# A minibinder for sarcosine oxidase subunit gamma

Target sequence: MSNAVSALQGAAFSDGIAEVRELGLRGMITLRGDLSDKKLIKAVKAVAGAMPEQRKIALKGDAGAAWMSLDELLLMVPHSDALGTVETLNSALNGTHFLAANVSDARAVFEVSGPYARDVMAKLAPVDFAPDAFEMGMFRRSRMAQVPAAFWMSDEDAFRVVCFRSVGEYMFDLLSVAAQTGSEVDVF

Starting binder: VDPLDRFLIITNRAISAYLRSNPELRKLFYGKYFGDDDFDLDDFFRKFREFADEVGPDFRRFLRRFF

Structure prediction before any mutation:
């Protein structure tokens, strides 16, 4: 019997210029392989609904695939489907050079939402979050303050941030500080 | 959130403010210096210093407003 829990059990911060919320359990699978291989593309479309282009995330309902690097995708599925998705990928890609790993328990996911969500993100990563530079469908890996993270838009005024589970509390605190009305920044 | 986090937040805020009114420098910063996805914190400081050296003293003067 599984007693899986998210890193921060849905912690939220709402007293600033944006809302910061840790999202619940999600199925996440890292898939490494030849991203130009037709077998891989077909398998990804079958489990995630679409194959993303470079620097993009392709979403379909609760599922999706994000481009991580020249040979890596992050697949997002309902949490209950994660193990079955790995089995499906292992079967579909048998005989090719690939690695599919369930990383659902090794990641934390947050949402930053509100009219100033871009300003919150811009305080933390050296990425151009202006509307003409960061649009729906884009996916970026970067460093948010001191830790690696990846992020994409979930809605017009909302970002999702994925990081390692081990820094989940740090990431929540960081996003919350960046979402405050600026009292800590003004002190320095 | 430690003092380095606070410094990085202030630095990124200042960069964002500076680049909003400087479209050509915006392209330079996010293209030439921070176009890659994979860098560590030492790489960040090295790239930031190189950008500041290329832009010159007006940028450093602007940053002092935030520190």
């Amino acid at each position: 019997m599984s007693n899986a829990v998210s890193a921060l059990q849905g912690a939220a911060f709402s007293d600033g210029i944006a809302e910061v919320r840790e999202l619940g359990l999600r199925g996440m699978i890292t898939l490494r392989g030849d991203l130009s291989d037709k077998k891989l593309i077909k398998a990804v479309k079958a489990v995630a609904g679409a194959m993303p282009e470079q620097r993009k995330i392709a979403l379909k309902g609760d599922a999706g695939a994000a481009w991580m690097s020249l040979d890596e995708l992050l697949l997002m599925v309902p949490h209950s489907d994660a193990l079955g998705t790995v089995e499906t990928l292992n079967s579909a890609l048998n005989g090719t050079h690939f690695l599919a790993a369930n990383v659902s328990d090794a990641r934390a996911v947050f949402e930053v939402s509100g009219p100033y969500a871009r300003d919150v993100m811009a305080k933390l990563a050296p990425v151009d979050f202006a509307p003409d530079a960061f649009e729906m469908g884009m996916f970026r890996r970067s460093r948010m303050a001191q830790v690696p993270a990846a992020f994409w838009m979930s809605d017009e005024d909302a970002f999702r941030v994925v990081c390692f589970r081990s820094v989940g509390e740090y990431m929540f605190d960081l996003l919350s500080v960046a979402a405050q009305t600026g009292s800590e920044v003004d002190v320095f | 959130v430690d003092p380095l986090d606070r410094f990085l937040i202030i630095t990124n805020r200042a960069i964002s403010a500076y680049l909003r009114s400087n479209p050509e420098l915006r392209k330079l910063f996010y293209g030439k210096y921070f176009g890659d996805d994979d860098f560590d914190l030492d790489d960040f400081f090295r790239k930031f210093r190189e950008f500041a050296d290329e832009v010159g003293p007006d940028f450093r003067r602007f940053l002092r407003r935030f520190f």

Every structure and outcome here is a computer prediction, and none has been measured.

## The end of helix 1

Q: What happens when the binder's R20, which has no steady contact with the target, takes the mutation R20H?

A: Predicted affinity increases, and this variant becomes the running best. H20 hydrogen bonds to the target's D128 and to the backbone of V187, and also rests against V187. A compact polar ring probably settles here more readily than a long, flexible arginine.

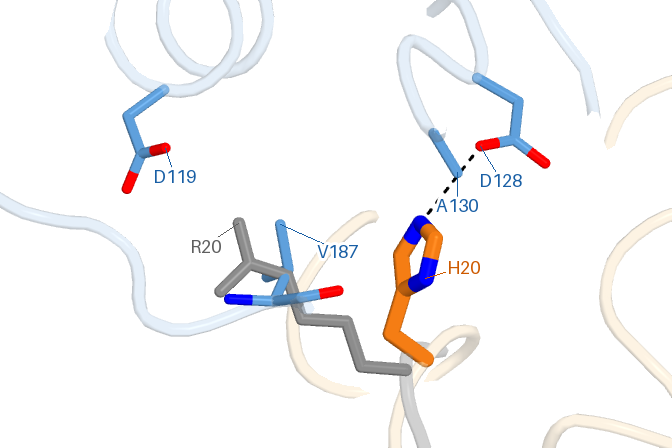
R20H near the target's D128 and V187, with the old side chain gray, the new one orange and target residues blue. Dashes in these pictures mark polar contacts in a single prediction; the discussion ignores those that don't recur across predictions.

## Helix 2 and the following loop

Q: The binder's F34 lies against the target's P126, while its D40 only grazes the target's R143. What do F34H and D40E do together?

A: The modelled interface deteriorates sharply. H34 leaves P126, and E40 still only grazes R143. The binder's loop changes partners too: G35 and D37 let go of the target's R55, which pairs with D36 instead. Losing a nonpolar ring on proline is a plausible cause, though neither mutation is tested alone.

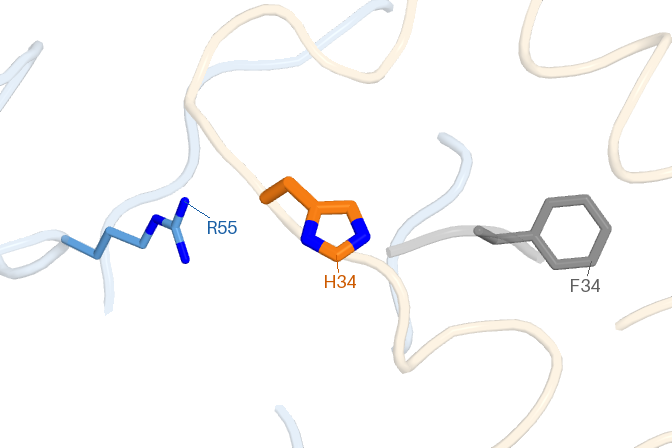
F34H near the target's R55, with the old binder laid onto the new pose.

Q: Can leucine stand in for that same phenylalanine on P126, as F34L?

A: Predicted affinity decreases. L34 still touches P126, but the binder's F39 stops packing against the target's R143. The flat ring may fit the proline and support the neighboring loop better than a branched side chain does.

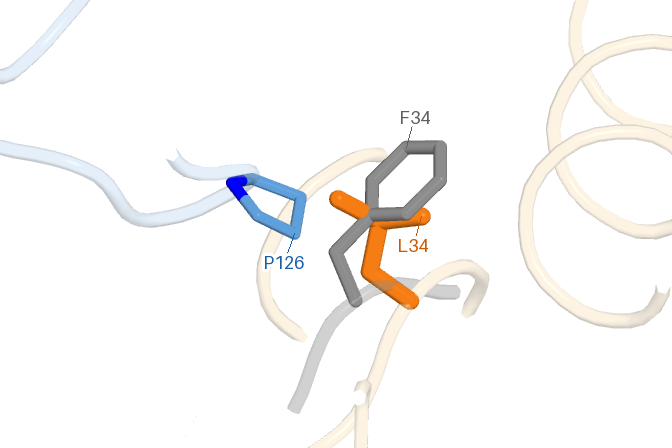
F34L beside the target's P126.

Q: The binder's F39 sits against the target's P126, S142 and R143, and its backbone hydrogen bonds to R143. How does F39R fare?

A: The modelled interface deteriorates. R39 touches S142 and R141 but gives up P126 and R143. It also puts a positive charge beside the target's R141, so repulsion probably adds to the cost of losing the ring.

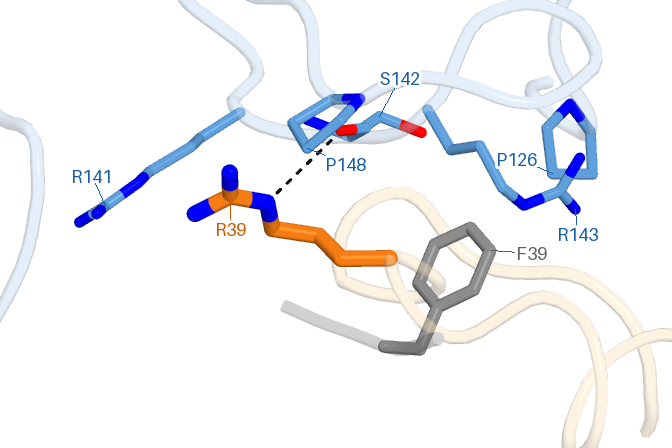
F39R among the target's P126, R141, S142 and R143.

## The middle of helix 1

Q: The binder's R13 leans on the target's K123, and its A17 brushes the target's V187. What comes of R13K with A17I?

A: Predicted affinity increases, and both mutations join H20 in the running best. K13 keeps K123, packs against V185 and hydrogen bonds to the backbone of E184. I17 only skims V185 and V187. The contacts point toward lysine as the larger contributor, but no variant separates the two.

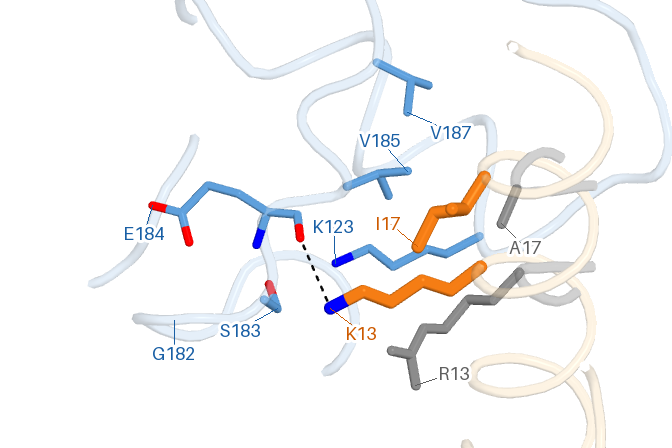
R13K and A17I near the target's K123, E184, V185 and V187.

## The loop at the target's arginines

Q: The binder's D37 forms salt bridges with the target's R55 and R140 and lies against R141. What is the effect of D37T?

A: Predicted affinity falls. T37 hydrogen bonds to the backbone of R141, but a neutral side chain cannot keep the salt bridges. The binder's D38 also loses its bridge to R141, and F39 slips off P126. The negative charge seems to hold this loop in place.

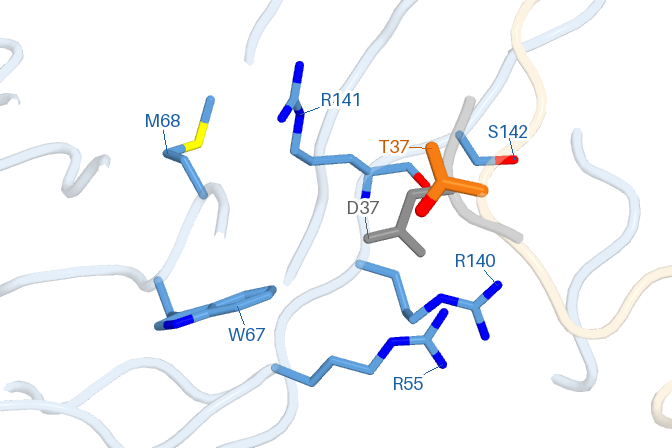
D37T near the target's R55, R140 and R141.

## Helix 1 at L124

Q: The binder's I9 nestles against the target's K123 and L124. Does I9L make a difference?

A: Predicted affinity is essentially unchanged, so the running best keeps I9. L9 holds on to L124 and trades K123 for A178. This spot appears to accept either shape of bulky nonpolar side chain.

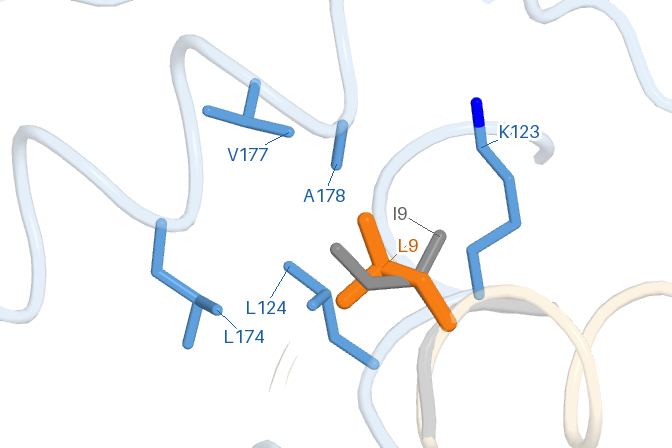
I9L near the target's K123, L124 and A178.

## Positions across the helices and loop

Q: The binder's D38 has a salt bridge to the target's R141, and its L41, in helix 3, touches the target's Q146. What follows from D38R and L41F?

A: The modelled interface deteriorates greatly. R38 finds no steady partner, while F41 touches Q146 as leucine did. Reversing a charge next to the target's arginines is the likelier culprit, although the bulkier F41 may contribute.

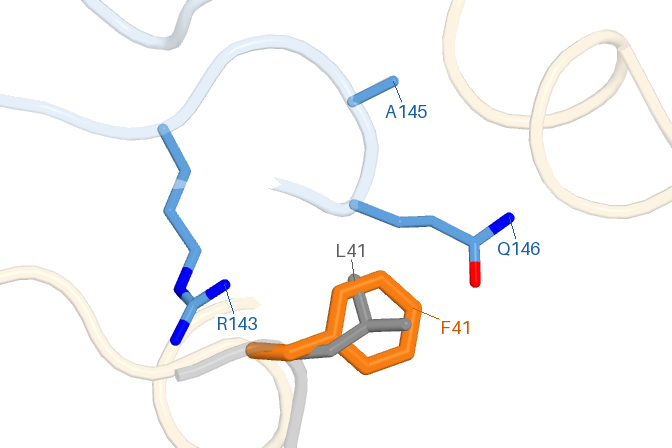
L41F near the target's R143, A145 and Q146.

Q: The binder's S16 lightly touches the target's A122, V185 and V187. What if S16D is combined with L41D, which replaces the leucine on Q146?

A: Predicted affinity decreases. D16 packs against A122, while D41 leaves Q146 and only brushes R143. The binder's F39 loses both P126 and its backbone hydrogen bond to R143. A charge in the nonpolar surroundings of position 16 could be costly, as could losing the leucine, and this variant cannot tell them apart.

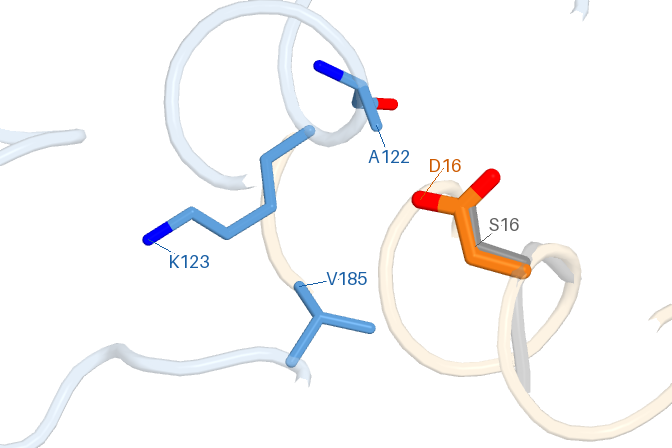
S16D near the target's A122, K123 and V185.

Q: The binder's K13 touches the target's K123, E184 and V185, and its D37 bridges to R55 and R140. How do K13D and D37W turn out?

A: Predicted affinity drops steeply. D13 gains a salt bridge to K123 but loses the hydrogen bond to E184. W37 packs against the target's W67 and R141, and the binder's D36 takes over the bridges to R55 and R140. Meanwhile G35 loses R55, D38 its bridge to R141, and F39 its hold on P126. The disturbed loop resembles that of D37T, suggesting that new contacts cannot make up for it, though K13D may share the blame.

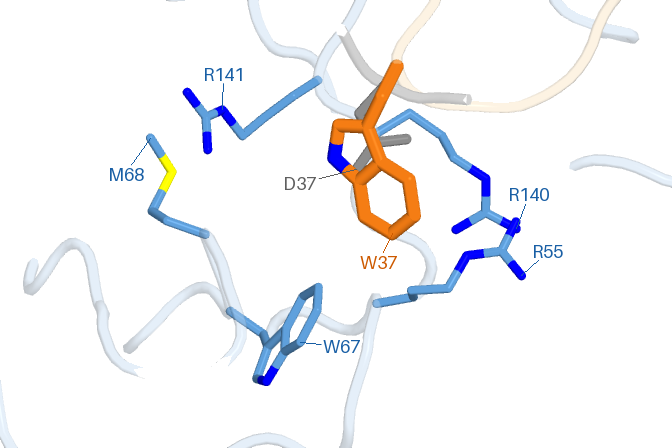
D37W near the target's R55, W67, R140 and R141.

## Around the target's P126

Q: The binder's F29, in helix 2, rests on the target's P126. What does the added hydroxyl of F29Y do?

A: The modelled interface stays about the same, and F29 is retained. Y29 touches P126 only lightly, so keeping an aromatic ring may matter more than how closely it packs.

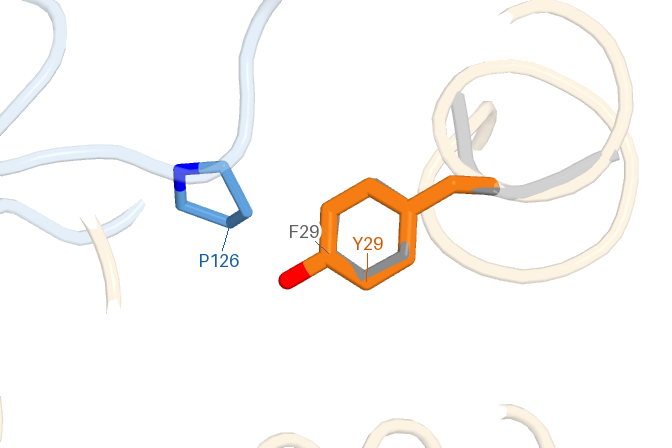
F29Y beside the target's P126.

Q: The backbone of the binder's G35 hydrogen bonds to the target's R55, and its F44, in helix 3, contacts P126. What about G35A with F44I?

A: Predicted affinity holds roughly level, and neither mutation is kept. A35 preserves the backbone hydrogen bond, while I44 packs against the target's R143 instead of P126. Both positions seem to have some latitude, unless the two effects cancel.

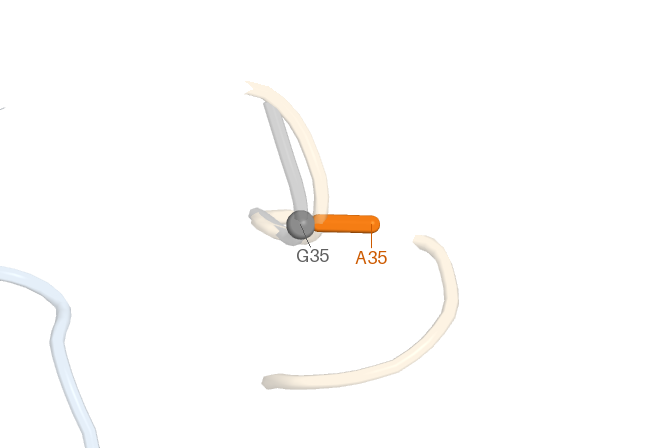
G35A, with no target residue close enough to be drawn.

## The start of helix 1

Q: The binder's R6 just reaches the target's V177. Does R6K matter?

A: There is no clear change in predicted affinity, so R6 stays. K6 has no steady contact with the target. The arginine probably contributes little to the interface, leaving little to lose.

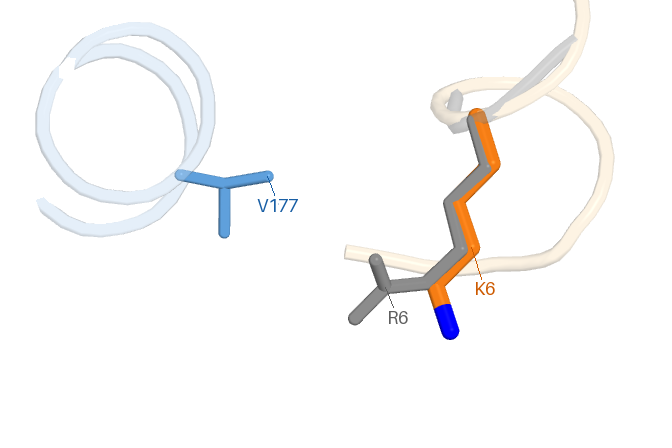
R6K near the target's V177.

## Along helix 2

Q: The binder's R26 forms salt bridges with the target's D128 and D132. What happens when R26I is paired with G35R, at the glycine whose backbone bonds to R55?

A: The modelled interface deteriorates. I26 merely grazes D128, and R35 loses the hydrogen bond to R55. The binder's D37 also loses its bridge to R140, and D38 its bridge to R141. Either mutation could be responsible, since one removes a positive charge from an acidic patch and the other adds one near a basic patch.

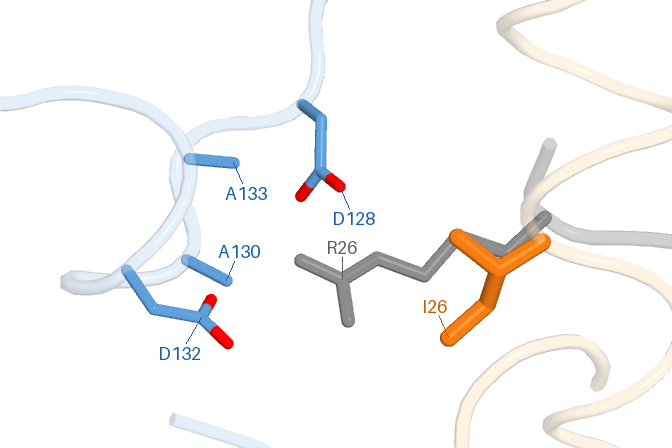
R26I near the target's D128 and D132.

Q: Returning to the binder's F29 on the target's P126, how does F29I fare?

A: Predicted affinity decreases substantially. I29 makes no steady target contact, and the binder's F39 stops packing against R143. Since tyrosine is tolerated here, the position likely needs the reach and flat face of a ring, perhaps partly to support the binder's other aromatic residues.

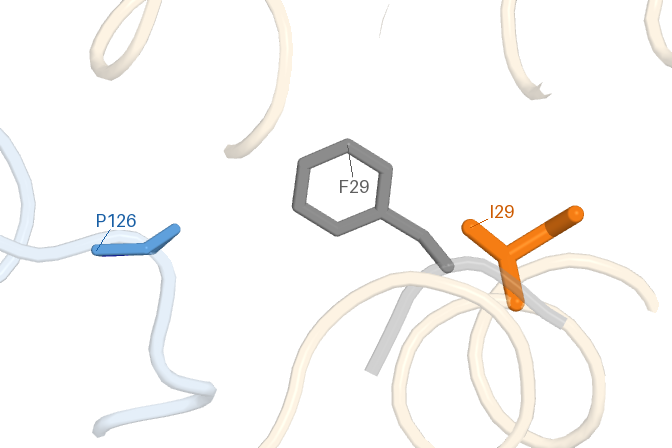
F29I near the target's P126.

## Position 9 of helix 1

Q: What does I9S do to the binder's contact with the target's K123 and L124?

A: The modelled interface deteriorates. S9 loses L124 and barely reaches K123. Farther away, the binder's loop loses salt bridges to R140 and R141, and F39 leaves P126. With leucine tolerated, the likely problem is that serine is too small and polar to fill this spot.

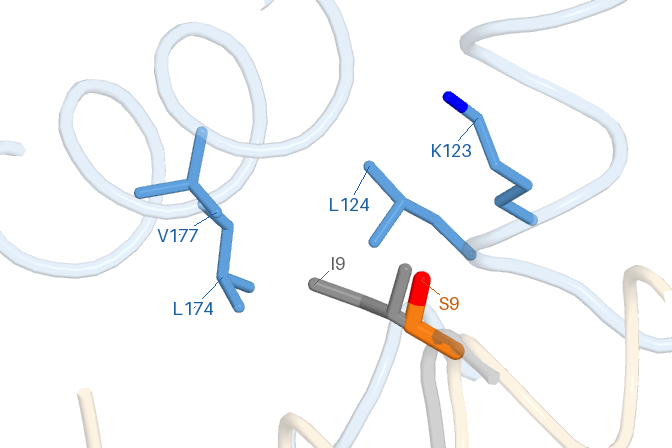
I9S near the target's K123 and L124.

## What this target wants

The best design overall carries R20H, R13K and A17I. Its predicted affinity is far above that of the starting binder, and its interface is modelled with confidence.

Final binder: VDPLDRFLIITNKAISIYLHSNPELRKLFYGKYFGDDDFDLDDFFRKFREFADEVGPDFRRFLRRFF

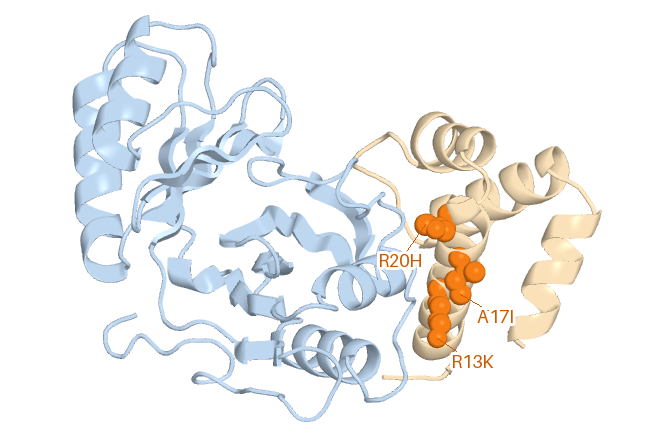
The final complex, with the target pale blue, the binder pale orange and the changed side chains as orange spheres.

The predictions favor aromatic rings around the target's P126: phenylalanine or tyrosine at binder position 29, and phenylalanine at 34 and 39. The binder's Y30 also packs there but is untested, while position 44 appears to accept isoleucine.

They also favor complementary charges, with the binder's D37 and D38 facing the target's R55, R140 and R141, and its R26 facing D128 and D132. The evidence is firmest for D37, the only one of these mutated alone.

Along helix 1, the models prefer a bulky nonpolar residue at 9 against the target's L124, histidine at 20 beside V187, and K13 together with I17 near V185. The binder's V1, D2, L4, D5, L8 and N12 also contact the target but are never varied.

The changes to avoid, by these predictions, are replacing the rings at 29, 34 or 39 with aliphatic or charged side chains, removing the loop's acidic anchors, bringing positive charge toward the target's arginines, and putting a small polar residue at 9.